# Minibinder design against a Leptolyngbyaceae AraC/XylS-type domain

This site posed a problem of mixed chemistry: a binder had to accommodate small hydroxyl groups, a histidine, exposed hydrocarbon and charged side chains on one largely helical surface. The target was an HTH araC/xylS-type domain-containing protein from Leptolyngbyaceae, and the binder was an 80-residue minibinder. All structures and binding effects described here were computed, and none was measured.

Target sequence: MQSSLNHIHEALDADLKLADLAAIAGLSPFHLSHQFKQAMGVALYQYVLQQRVERAKQLLQQTNHAIVEIALLCGFNSHSHLSKQFRQATGTTPSAYRAIVQ

Starting binder: SPMPTLATLVELFRRIQQAPPEGRSPLVDRFVDATVEIADARGQEDDDELDELIDAFVQAASAGSDEAPRLHDEILARLA

In silico complex, binder last:
């Protein structure tokens, strides 16, 4: 489990596929998904999304990067992808969040 | 703060067109945020074609490209 968590945090900006994470852990995709949820209390996909949003929050606070640049740095597919996922996770949009925290 | 409307998008695009290159990024960001809020309110969160228009608009508007007005108009039409 810890090796999969380390890989997630080291490669948030990469395309993280269940099959690749499973191979790193030496598990089938089914067994990884099940064991991850048992250990972490959340589904693997949700955990990766949560970590990407948390990194986006840090960059929104600490930098003046355009939101499209933050999206790519955090492993989101595009500006619209970050904006939708960020709003779904936090209740607000990236630029509105930045206006509050800066 | 009131919900953004299509008029909000028109005004933000006007400001983008008048901004110097270094001032465009914050306005483009606000335009996309407003678009996402409007789409969410209309149940259009899962509209892949709208997402493609938004991302093309980000590139075009940030660069000052002549494509930006057409993409702006297509976004508004799709949200109407």
């Amino acid at each position: 489990m810890q090796s999969s968590l380390n890989h997630i945090h080291e490669a948030l900006d990469a395309d993280l596929k269940l099959a690749d994470l499973a191979a790193i852990a030496g598990l089938s995709p089914f067994h990884l998904s099940h064991q991850f949820k048992q250990a972490m209390g959340v589904a693997l996909y949700q955990y990766v999304l949560q970590q990407r949003v948390e990194r986006a929050k840090q960059l929104l606070q600490q930098t003046n990067h355009a939101i499209v640049e933050i999206a790519l740095l955090c492993g989101f597919n595009s500006h619209s992808h970050l904006s939708k996922q960020f709003r779904q996770a936090t209740g607000t949009t990236p630029s509105a969040y930045r206006a509050i925290v800066q | 703060s009131p919900m953004p409307t299509l008029a909000t998008l028109v005004e933000l695009f006007r400001r983008i067109q008048q901004a110097p290159p270094e001032g465009r990024s914050p306005l483009v960001d606000r335009f996309v945020d407003a678009t996402v809020e409007i789409a969410d309110a209309r149940g259009q969160e899962d509209d892949d074609e709208l997402d493609e228009l938004i991302d093309a608009f980000v590139q075009a508007a940030s660069a000052g490209s002549d494509e930006a007005p057409r993409l702006h108009d297509e976004i508004l039409a799709r949200l109407a």

Binder helix 2 initially ran past target I67, H79, S83, K84, R87, T93 and S95, while helix 3 faced target S78, H79, S80 and K84. Each candidate was built on the current lead, the best design up to that point. Swaps always refer to binder residues.

## Helix 2 and the surrounding helices

The first candidate, V36I, enlarged a helix 2 valine that rested against target S83 and K84. In our computational screen, it was predicted to strengthen binding, and it became the lead. The isoleucine kept only the S83 contact. Its extra carbon may have improved the fit, but the contacts did not explain the gain.

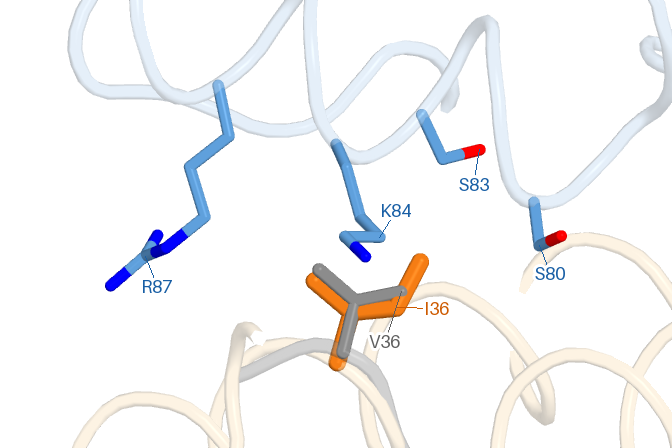
V36I beside target S80, S83, K84 and R87, with the old side chain gray, the new one orange and target residues blue. Dashes in these pictures mark polar contacts in a single prediction; the description keeps to bonds found in a majority of the models.

D33T/E37T/D51L removed three carboxylates. D33 had hydrogen-bonded to target T93 and S95, E37 had touched T93, and D51 had formed a salt bridge with K84. The prediction was that this mutant should bind far less avidly than the current lead. T33 kept hydrogen bonds to both residues but lost the one to the S95 backbone, and T37 only grazed target R87. L51 met target S80 and H81, while binder D46 took over the K84 bridge. The lost aspartate interactions were plausible causes, though neither was tested alone.

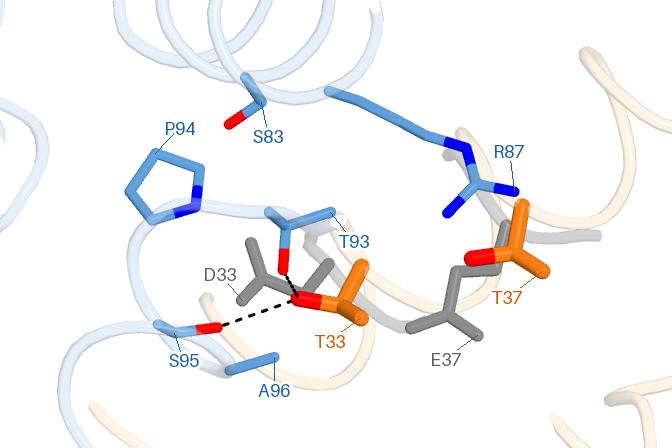
D33T and E37T near target S83, R87, T93 and S95.

H72F changed a helix 4 histidine with no lasting target contact. Predicted binding was on par with the current lead, which was kept. The phenylalanine also stayed clear of the target, probably explaining the indifference.

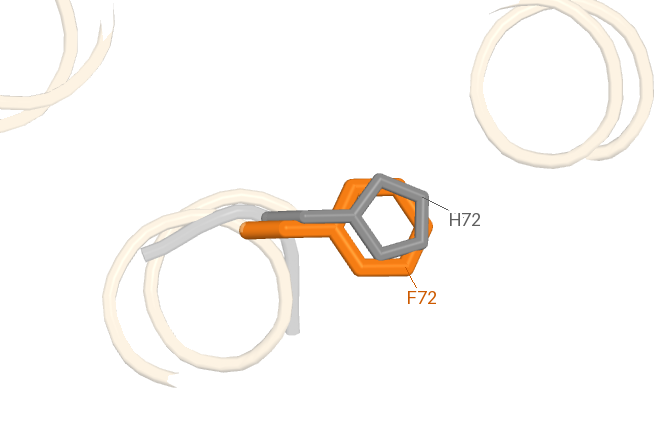
H72F, with no target residue close enough to draw.

V58I added a carbon to a helix 3 valine lying against target H79. Benchmarked against the current lead, it ranked far lower for predicted binding. I58 still touched H79, but binder D29 lost its hold on target I67, and D33 lost its bond to the S95 backbone. Extra bulk here may have pushed helix 2 out of place.

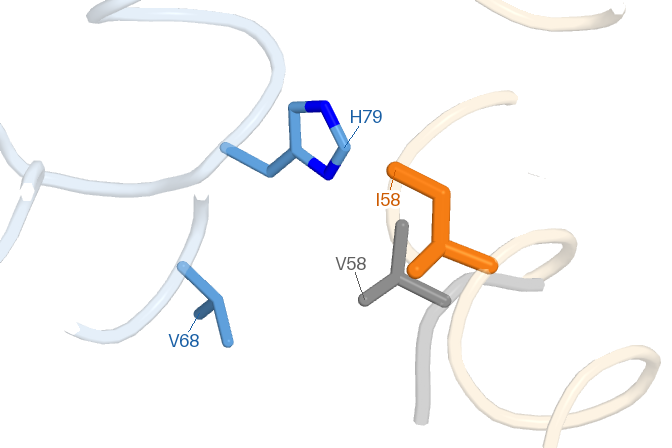
V58I beside target V68 and H79.

## Charged residues and the edges of the site

S25R/D46Q/D51V combined two peripheral swaps with removal of the D51 salt bridge to target K84. S25 had only brushed target A66, and loop residue D46 had brushed K84. Our model estimated that the swaps greatly diminished binding. It could not place this binder reliably, so new contacts were unknown. Removing two acids near K84 may have contributed.

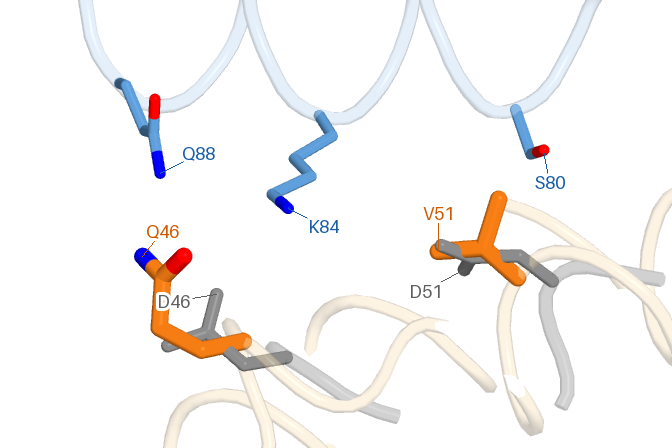
D51V and D46Q near target S80, K84 and Q88.

E37T next appeared alone, shortening the glutamate that touched target T93. Predicted engagement of the target persisted essentially unchanged, and the lead stayed. The threonine leaned on target R87 instead. This tolerance suggested that D33T, D51L or their combination with E37T had caused the earlier loss.

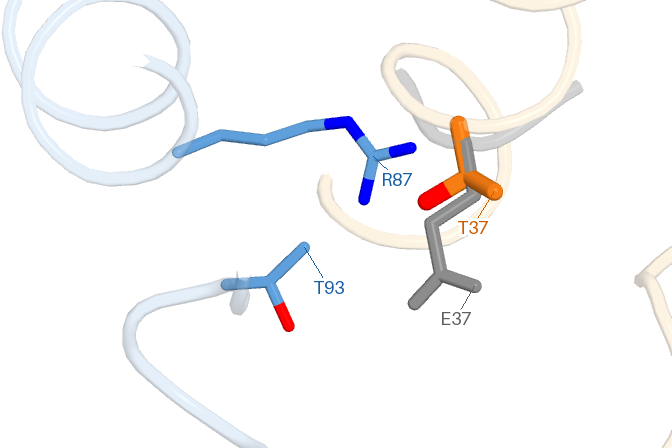
E37T beside target R87 and T93.

S62R lengthened a helix 3 serine that had made no consistent contact. In the screen, it was predicted to strengthen binding and was carried forward. The arginine lay against target V68 and formed a salt bridge with E69, while binder V58 also reached V68 and D51 reached S80. Extending the interface probably helped in this background, although the charge's own contribution was unclear.

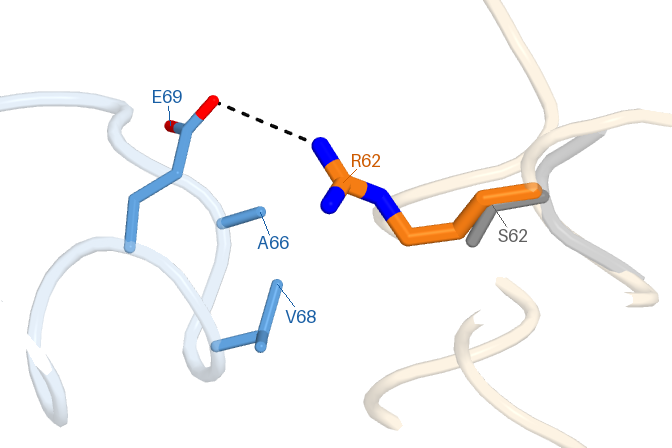
S62R near target A66, V68 and E69.

## Around target H79 and the hydroxyl groups

V58A trimmed the valine now touching target V68 and H79. By prediction, this mutant should bind about as well as the current lead, and it was not adopted. Alanine lost both contacts, but binder D29 reached H79, and D33 exchanged its hydrogen bond to target T93 for bonds to H79 and S83. That rearrangement may have offset the lost packing. Position 58 thus accepted shrinkage more readily than growth.

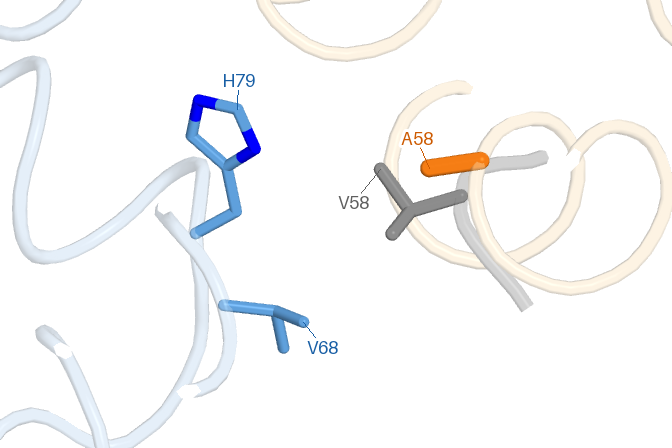
V58A beside target V68 and H79.

D33S/E37Y/D40E altered three helix 2 acids: D33 bonded to target T93 and S95, E37 touched T93, and D40 paired with R87. The modelled binder was likely much looser than the current lead, and no dependable complex emerged. Serine may have been too short to replace D33, or tyrosine too bulky, but the effects could not be separated.

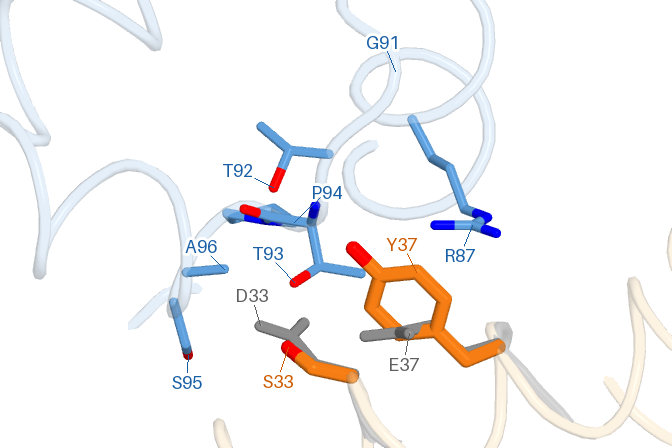
D33S and E37Y overlaid on the lead's pose, near target R87, T93, P94 and S95.

D29G/R30E/D55V changed D29, which bonded to the target I67 backbone, R30, which skimmed S95, and D55, which bonded to S78 and S80. Against the current lead, this variant ranked far lower for predicted binding, and its position on the target was uncertain. Neither glycine nor valine can make side-chain hydrogen bonds, and glycine tends to destabilize helices, so several causes were possible.

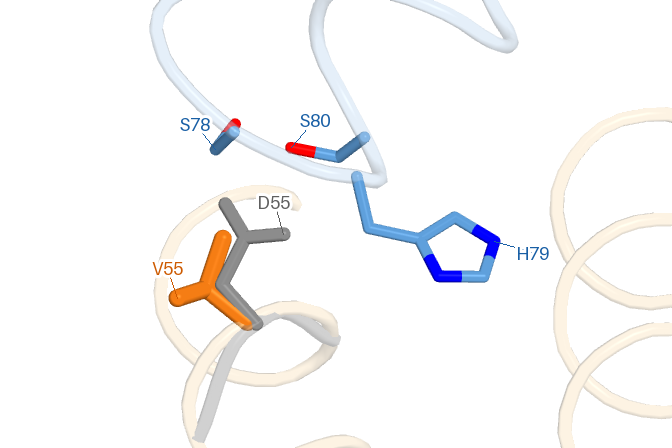
D55V overlaid on the lead's pose, near target S78, H79 and S80.

L6K/V32A/E37I changed L6 in helix 1, which lay off the interface, V32 against target H79, and E37 against T93. Our model estimated that this boosted binding, and all three swaps entered the lead. K6 stayed away from the target, while A32 and I37 kept their predecessors' partners. As with V58A, binder D29 gained H79, and D33 traded its T93 hydrogen bond for bonds to H79 and S83. Less bulk beside H79 may have let helix 2 settle closer, though no swap could be credited individually.

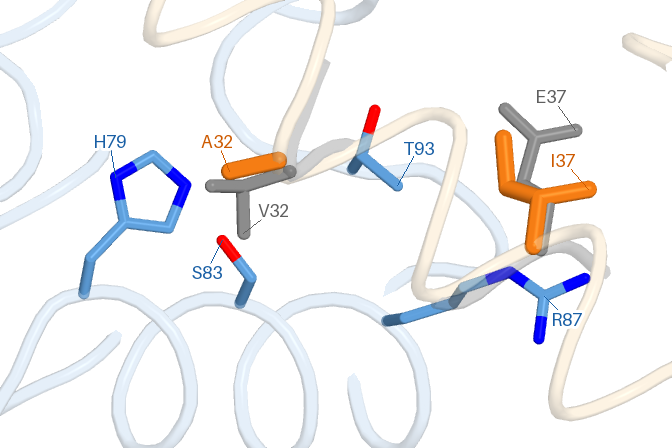
E37I and V32A near target H79, S83, R87 and T93.

D51Q/I54H/D55T reworked helix 3, where D51 paired with target K84, I54 grazed S80, and D55 bonded to S78 and S80. Predicted engagement waned sharply, and the model found no convincing arrangement. The replacements were all polar, so polarity alone apparently could not substitute for the original charges and shapes.

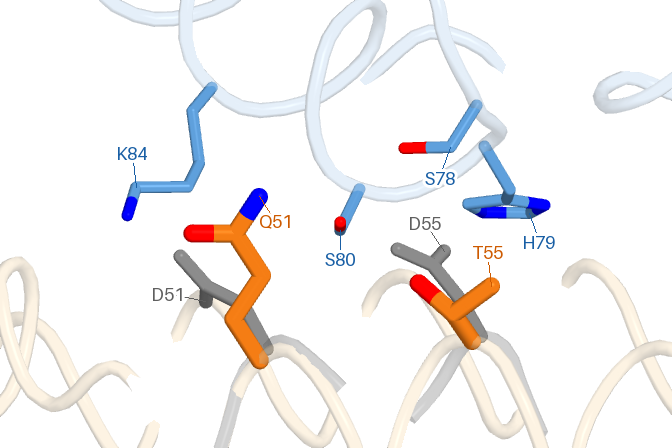
D51Q and D55T overlaid on the lead's pose, near target S78, H79, S80 and K84.

D40N neutralized the aspartate that formed a salt bridge with target R87. The screen predicted roughly unchanged binding, so the lead kept D40. The similarly sized asparagine still rested against R87, suggesting that this charge pair added little.

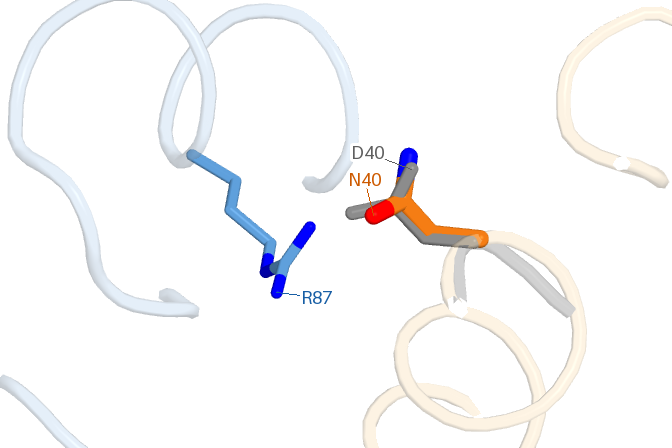
D40N beside target R87.

D55S shortened the aspartate bonded to target S78 and S80, including the S80 backbone. This mutant was expected to bind less avidly than the current lead. Serine lost those bonds and only brushed S78, while the contacts of binder D40 with R87 and V58 with H79 also diminished. A carboxylate suits the hydroxyls and exposed backbone NH groups at the start of a helix, and serine probably lacked the reach to replace it.

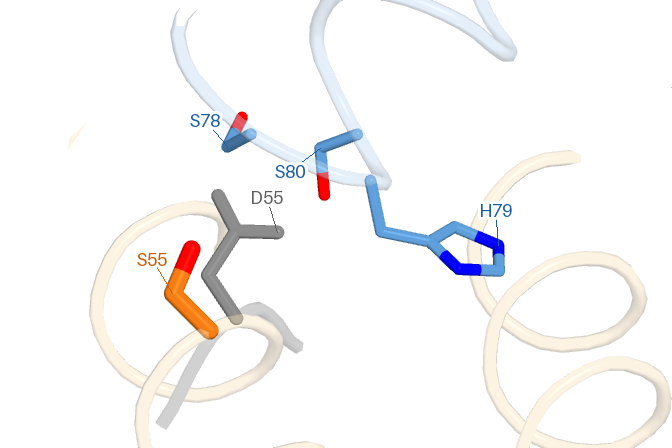
D55S beside target S78, H79 and S80.

## The flanks at target R87 and V68

I36V/I37E/R62S restored three starting residues. In the lead, I36 touched target S80 and K84, I37 touched T93, and R62 met V68 and E69. Predicted binding was on par with the current lead, which was retained. V36 contacted S83 and K84, E37 formed a salt bridge with R87, and S62 lost contact. The new bridge may have compensated, or the earlier gains may have mattered less once L6K/V32A was present.

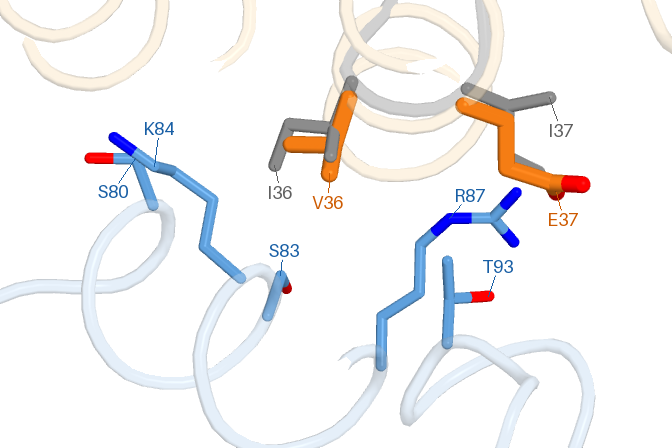
I36V and I37E near target S80, S83, K84, R87 and T93.

I37A cut back the isoleucine resting on target T93. It ranked about equally with the current lead for predicted binding and was not kept. Alanine only grazed target R87, so the T93 contact from this position appeared dispensable.

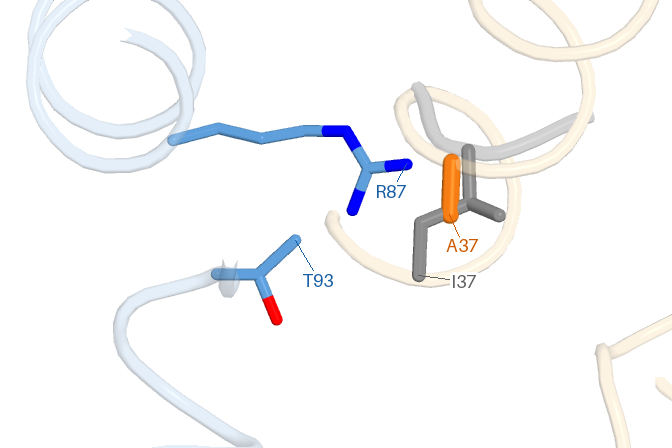
I37A beside target R87 and T93.

R62M replaced the arginine touching target V68 and E69 with an uncharged chain. Our model estimated essentially no change in binding, and the lead stayed. Methionine lost both contacts and merely skimmed target A66, suggesting that this lead did not depend on the E69 bridge.

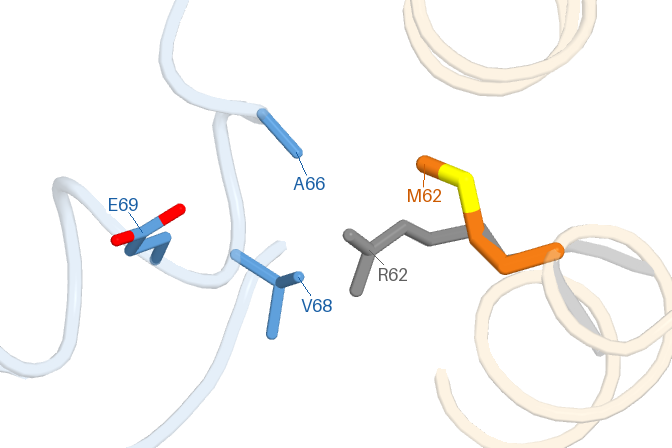
R62M near target A66, V68 and E69.

## What the target wants

The best design carried L6K/V32A/V36I/E37I/S62R. It had a confidently modelled interface and far stronger predicted binding than the start.

Final binder: SPMPTKATLVELFRRIQQAPPEGRSPLVDRFADATIIIADARGQEDDDELDELIDAFVQAARAGSDEAPRLHDEILARLA

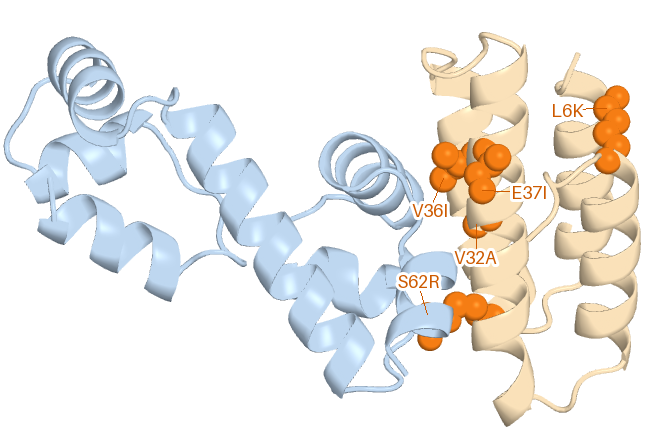
The final complex, with the target pale blue, the binder pale orange and side chains changed from the start as orange spheres.

The predictions favored keeping four binder aspartates: D29 at the target I67 backbone, D33 at H79, S83 and S95, D51 at K84, and D55 at S78 and S80. Only D55 was tested alone, but every combination removing any of the four lost heavily.

Beside target H79, they favored compact nonpolar side chains: alanine at binder position 32, and valine or alanine at 58, where isoleucine should be avoided. Isoleucine at 36 and arginine at 62 each improved predicted binding when introduced, but seemed replaceable later. Position 37 accepted glutamate, threonine, isoleucine or alanine, and position 40 did not need its charge. Overall, the predictions favored preserving the aspartate network and leaving H79 uncrowded over maximizing peripheral salt bridges.